Biochemist: The target is an SH3 domain-containing protein from Streptomyces: MRKHLIKAGIGAAAVSSLLMVSAPAASAATHTFYTTESVRLRAKPTTHSTALALLPKGANVKAQMDKYGGIEWYTGSKHNACGSKGYIHDATWSKVTYKGITGYTAFPCLLPR

The starting minibinder is: MSDDDFSILRKFNMAAYMAVVQGLEGDLEELKKEAEKILKDLDLDDEIKKKFEELLKAIEEGDKEENKKVFKELSKLLR

The two are predicted to dock like this:
Amino acid sequence: MRKHLIKAGIGAAAVSSLLMVSAPAASAATHTFYTTESVRLRAKPTTHSTALALLPKGANVKAQMDKYGGIEWYTGSKHNACGSKGYIHDATWSKVTYKGITGYTAFPCLLPR
Amino acid sequence: MSDDDFSILRKFNMAAYMAVVQGLEGDLEELKKEAEKILKDLDLDDEIKKKFEELLKAIEEGDKEENKKVFKELSKLLR
């Protein structure tokens, strides 16, 4: 349920709609990542949502980059995927596309290609 | 250290790799400033602090091979 990079609608100062100073960022930047271990691709960033696919170890996925050059991530249910021991951000997920299927997987499982 | 602090460190580690090693555009300087505040103000594990110092040096020098090495090590430490 974490705040998303997506601009929530055009901020509608209604009369100022014609003064569109909000520029859509080049928000479509994507990059290829790979999984460090086998991990599920899920419909929502939760461990109990529908499993859409199993990402084998080394699977290539596409993910959105944020404005800093990092991967987008989302807060969801806690998980223990890919060695999240002792780390308090066990609830971190990334939205990825694998073979045309878009879903959420555990952020710690992803490294950039 | 808060959940957000660890997330900022993770993002910085990845963004630095993308910028230095892969040449991808990003607002790394803004994120670097946030990461440096966290490194200064928090009681982080000494190993994590040492690796971030190594990362910052690799960024400053533009040392792609060192950045790759530190990125992998930090990614393990921050999991």

Structural biologist: All the structures and binding effects here come from computation rather than measurement.

Biochemist: Would the binder mutations D3S and L42F help or hurt the interaction with the target?

Structural biologist: Hurt, and badly, the prediction says. D3, in the binder's first helix, rests against target I88 and H89, while loop residue L42 has no stable contact with the target. Serine removes a charge and shortens the side chain, and phenylalanine might crowd the binder's own fold. The mutant has no reliable bound structure, so either could be responsible.

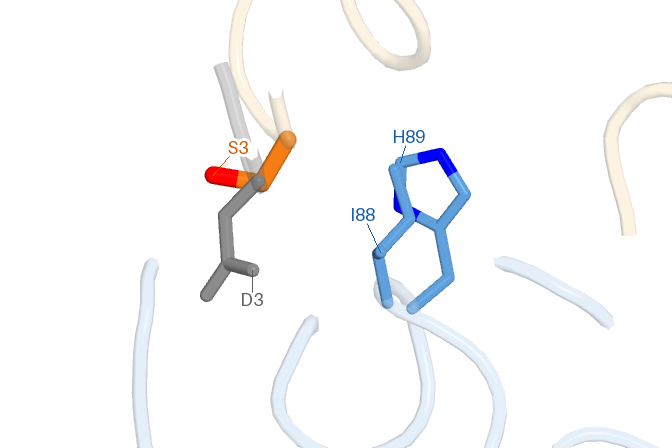
D3S beside target I88 and H89, with the old side chain gray, the new one orange and target residues blue. The close-ups each come from a single predicted structure, whose polar contacts are dashed; the description keeps to bonds found in a majority of the models.

Biochemist: Is the D3S, E30A mutant worse at binding than the running best?

Structural biologist: Yes, it's predicted to be far worse, with no dependable placement on the target. E30, in the binder's second helix, lies against target Y68, so both mutations trim a contacting side chain and remove a negative charge. D3S is now suspect, though it hasn't appeared alone.

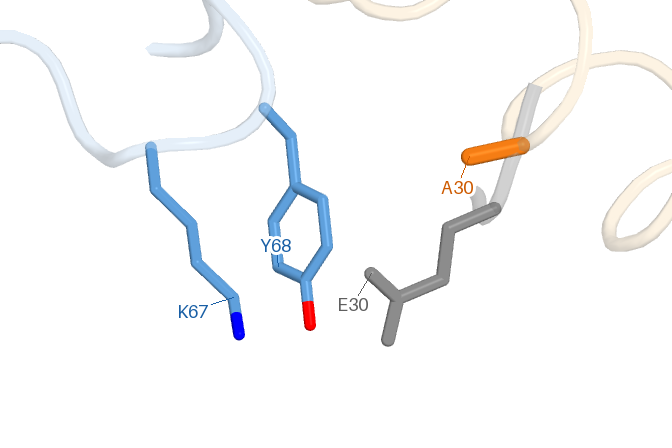
E30A with target K67 and Y68.

Biochemist: Which direction does binding move with A19V and E30A?

Structural biologist: Downward in the prediction, so the starting design stays. Binder A19 is in the first helix and makes no lasting target contact. Valine branches close to the backbone and suits a helix less well than alanine, which could matter. But the modelled complex is too uncertain to separate that from shortening E30 beside target Y68.

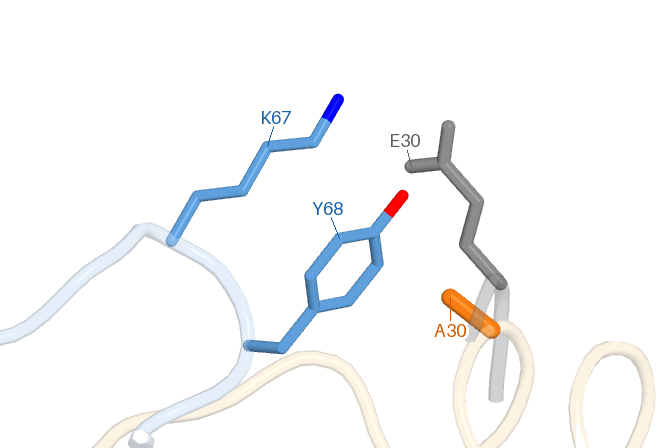
The E30A site near target K67 and Y68.

Biochemist: Would F6K with Q22L help or hurt?

Structural biologist: Hurt, by a wide computed margin. Both sit in the binder's first helix, where F6 leans on target Y87 and Q22 hydrogen-bonds to target H31 and the backbone of R113. Lysine replaces an aromatic ring with a flexible, charged chain, and leucine's side chain can't form hydrogen bonds. Either loss might explain why no convincing complex emerges.

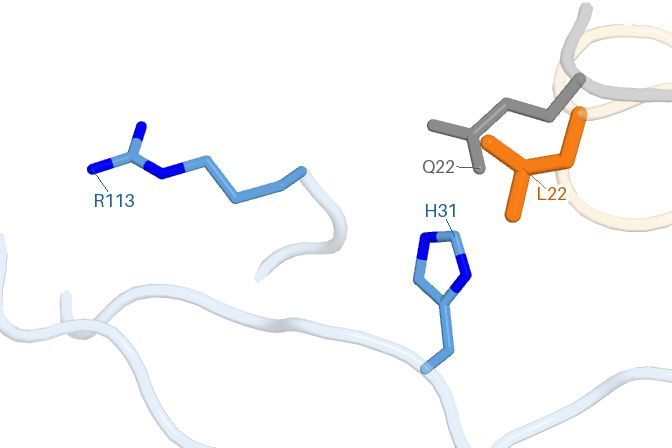
Q22L alongside target H31 and R113.

Biochemist: Does the D3E, F71Y mutant bind less well than the running best?

Structural biologist: Yes, it's expected to bind much less well. Glutamate keeps the charge beside target I88 and H89 but reaches farther. F71, in the binder's fourth helix, sits against target L111 and P112, and tyrosine's hydroxyl may be costly to bury on that nonpolar patch. That's an inference, since the mutant's position is unresolved.

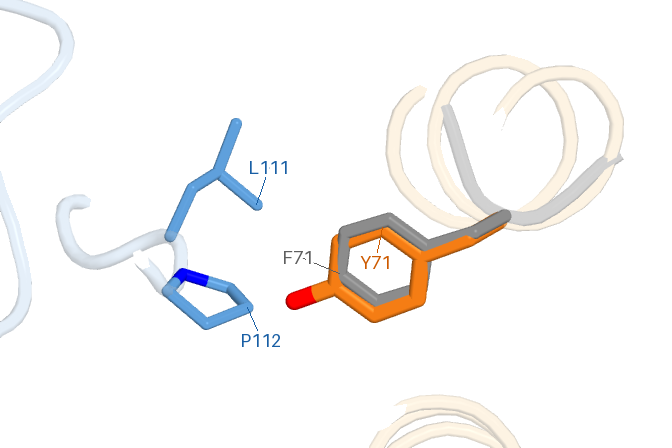
F71Y with target L111 and P112.

Biochemist: Which way does binding move with L24V and E30A?

Structural biologist: Upward, as computed, and this becomes the running best. In a binder loop, L24 only grazes target H31, whereas V24 settles against it. A30 still touches target Y68, so that contact doesn't need glutamate. Meanwhile, binder A15 loses its packing against target G69, and Q22 its hydrogen bond to the target's R113 backbone. The compact valine may fit H31 better, and E30A fares poorly with its earlier partners, but without L24V alone the credit belongs to the pair.

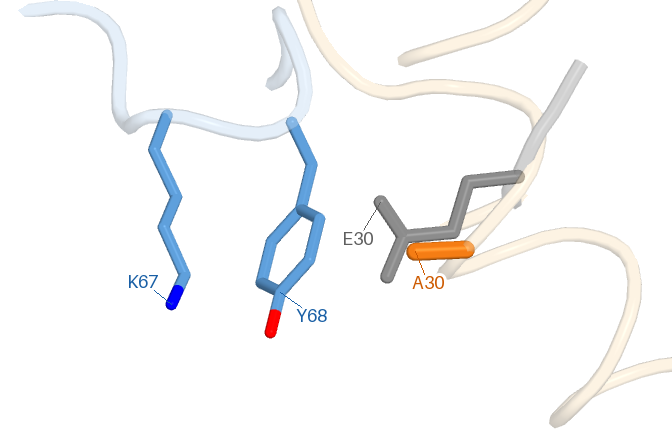
E30A shown next to target K67 and Y68.

Biochemist: With V24 and A30 carried forward, would F6Y and D45E help or hurt?

Structural biologist: Hurt considerably, according to the prediction. Tyrosine adds a hydroxyl to the binder ring that meets target Y87, and glutamate lengthens a loop residue with no regular target contact. Both are conservative, yet the mutant can't be placed with confidence. The contacts don't explain so large a drop.

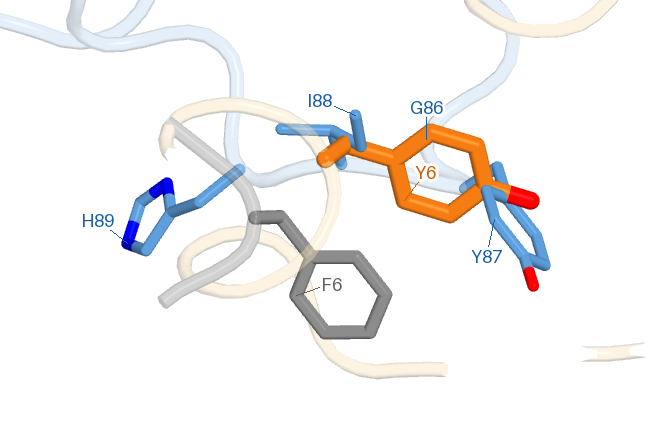
F6Y near target G86, Y87, I88 and H89.

Biochemist: Is the A15Y, L44S mutant a weaker binder than the running best?

Structural biologist: Yes, far weaker in the model, with no trustworthy bound arrangement. A15, in the binder's first helix, just brushes target Y68, G69 and G70, and there may be no room for tyrosine so close to that loop. Binder L44 doesn't steadily touch the target, but a small polar serine there could loosen the binder's own loop packing.

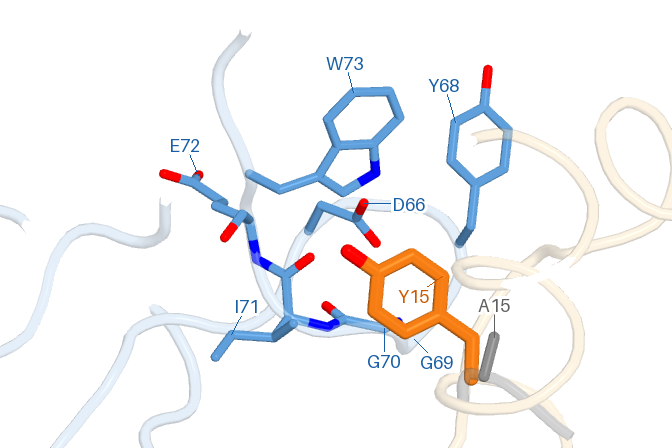
A15Y and the target stretch that includes Y68, G69, G70 and I71.

Biochemist: Where does binding go with D3E and F6K?

Structural biologist: Steeply downward, the calculation suggests. In the running best, these first-helix residues meet target H89 and Y87, respectively. The longer acid may fit poorly, or lysine may be a poor substitute for a flat ring against tyrosine. Both mutations also appear in earlier losing mutants, but neither is isolated, and their new contacts are uncertain.

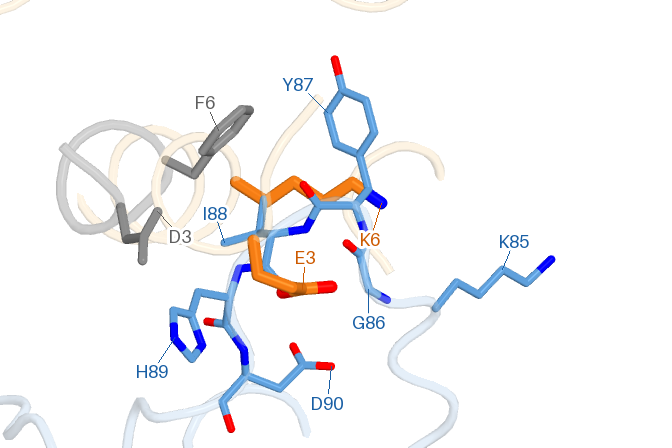
D3E and F6K by the target loop containing Y87, I88 and H89.

Biochemist: Would F6K paired with D27E help or hurt the interaction?

Structural biologist: Hurt, with a large predicted loss and no well-defined complex. Binder loop residue D27 forms a backbone-to-backbone hydrogen bond with target K67. Glutamate could in principle keep it, but aspartate often stabilizes a turn, so the loop might change shape. F6K again removes the ring beside target Y87, which could be enough by itself.

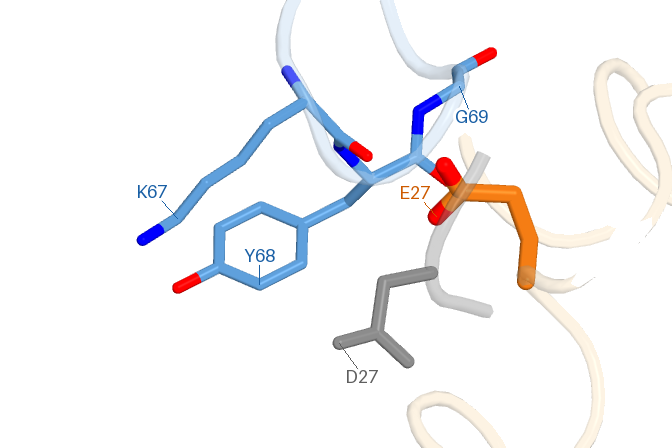
D27E with target K67, Y68 and G69.

Biochemist: Is the L31Y, R79N mutant worse at binding than the running best?

Structural biologist: Yes, it's computed to be much worse. L31, in the binder's second helix, presses against target Y68, and the binder's terminal R79 hydrogen-bonds to the backbone of target C82. Tyrosine may be too bulky for the first site and asparagine too short for the second, though the mutant's geometry is too doubtful to check.

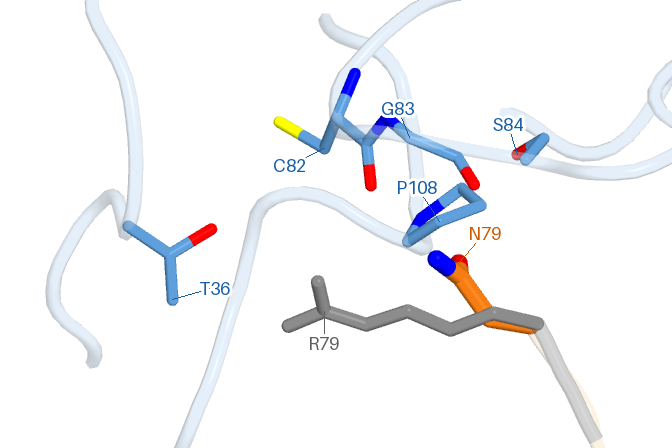
R79N among target residues including C82, G83 and S84.

Biochemist: In which direction do M18L and D27T take binding?

Structural biologist: Sharply downward in the prediction, leaving the binding mode unclear. M18, in the binder's first helix, nestles among target H31, M65 and P112. Leucine is also hydrophobic, but its branched shape may not follow a space that flexible methionine can. Threonine might also distort the binder loop that bonds to the target's K67 backbone.

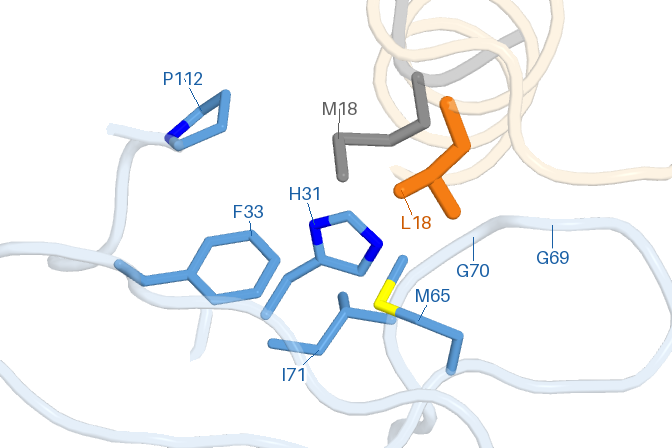
M18L amid target residues including H31, F33, M65 and P112.

Biochemist: Would F6Y and S75T help or hurt?

Structural biologist: Help, and greatly, by prediction, so both join the running best. The binder shifts on the target, and where F6 lies against target Y87, Y6 lies against I88. S75, in the binder's fourth helix, only skims target L111, and T75 has no persistent contact. Binder A15 now packs against target Y68, and binder M18 adds target F33 and G69. Binder D3 and M14 let go of target H89 and F107, respectively.

The gain may come from a snugger seating of the first helix. F6Y loses heavily when paired with D45E on the same background, so the hydroxyl alone is no explanation; its partner mutation matters.

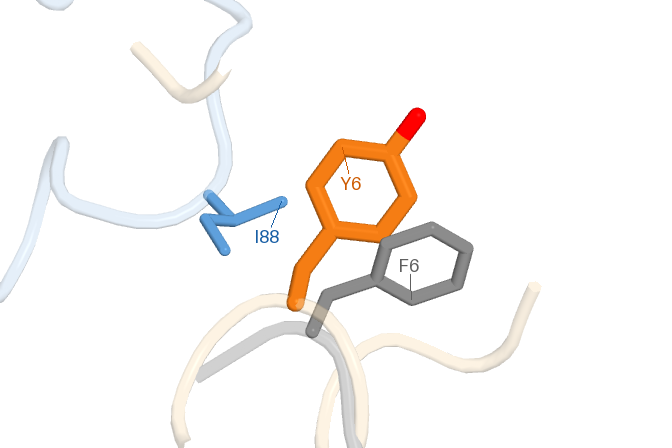
F6Y beside target I88.

Biochemist: Is the D4E, G26A mutant worse at binding than this running best?

Structural biologist: Yes, its modelled binding is far poorer. Binder position 4, in the first helix, has no stable target contact with either acid, and loop position 26 lightly touches target K67, Y68 and G69 before and after. The binder moves, however: its A15 trades target Y68 for G69, and its M18 loses target F33 and G69. Perhaps glycine permits a loop shape that alanine resists, but D4E can't be excluded.

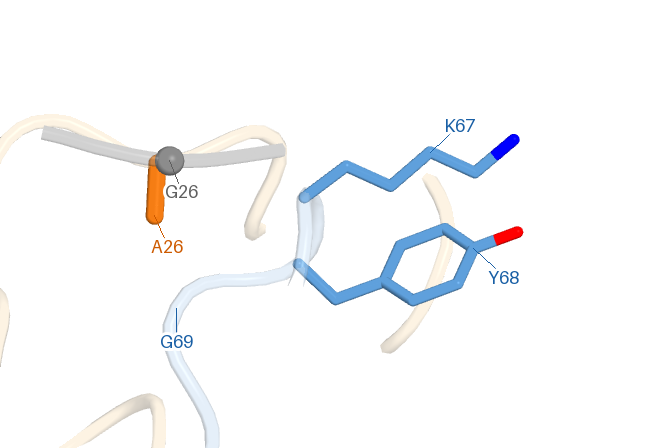
G26A next to target K67, Y68 and G69.

Biochemist: Which direction does binding move with D4E and Q22L?

Structural biologist: A long way down, as predicted. Binder E4 again finds no steady partner. Q22 hydrogen-bonds to the target's R113 backbone in the running best, whereas L22 merely rests against that residue. The binder shifts, its D3 meeting target H89, and its S7 and R10 forming a hydrogen bond and a salt bridge with target D90. But binder A15, M18 and V24 lose target Y68, G69 and H31, respectively. The new polar contacts apparently don't repay the lost packing and backbone bond.

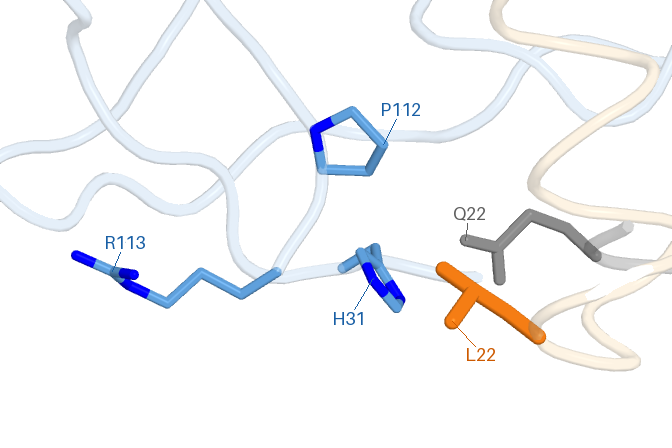
Q22L with target H31, P112 and R113.

Biochemist: Would D27L and L78Q help or hurt?

Structural biologist: Hurt severely, in the calculation, and no credible bound position remains. Leucine puts a greasy side chain on the binder loop that bonds to the target's K67 backbone. L78, in the binder's fourth helix, has no consistent target contact, but glutamine there might weaken the binder's core. The two effects can't be separated.

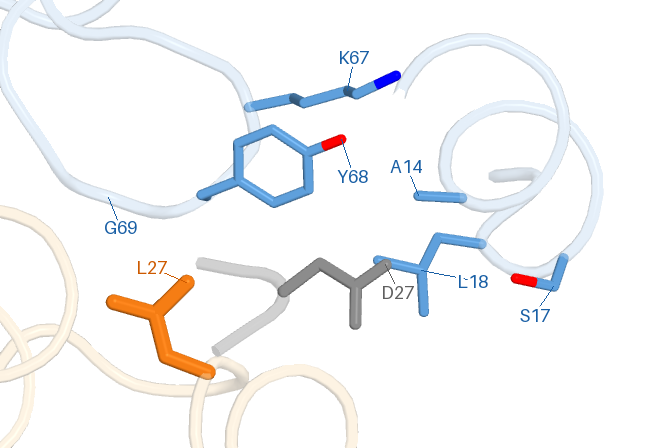
D27L with target residues including K67, Y68 and G69.

Biochemist: Which design is best overall?

Structural biologist: The one carrying F6Y, L24V, E30A and S75T. It's predicted to bind far better than the start, and its interface is modelled with confidence. Its sequence is: MSDDDYSILRKFNMAAYMAVVQGVEGDLEALKKEAEKILKDLDLDDEIKKKFEELLKAIEEGDKEENKKVFKELTKLLR

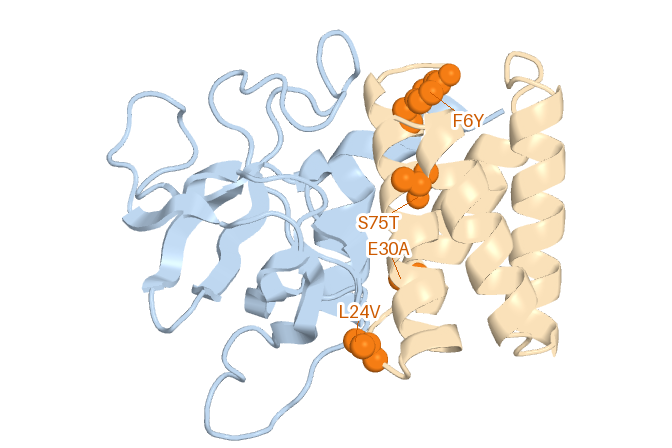
The whole final complex, with the target pale blue, the binder pale orange and side chains that differ from the start as orange spheres.

Biochemist: So what does this target want from a binder?

Structural biologist: The predictions favor a first helix with flexible hydrophobic side chains at its center. Binder M14 covers target F33, G70, I71 and P112, and binder M18 reaches target H31, F33, M65, G69 and P112. Binder K11 makes a salt bridge with target D66 and a hydrogen bond to the I71 backbone, and joins binder S7 and R10 against target W73. Binder Y17 meets target P112. Of these binder positions, only 18 is ever varied, so the case for the others rests on contacts alone.

Around that center, the favored binder has aspartate at 3 and an aromatic ring at 6 against target I88, and glutamine at 22 for the target's R113 backbone. It sets a compact valine at 24 against target H31, alanine at 15 and leucine at 31 against target Y68, phenylalanine at 71 on target L111 and P112, and arginine at 79 on target Y87. It also keeps G26 and D27 in the loop beside target K67.

The predictions disfavor mutants with lysine at 6, leucine at 18 or 22, tyrosine at 15, 31 or 71, or replacements at 3, 4, 26 or 27. Because the mutations come in pairs, each of those warnings is provisional.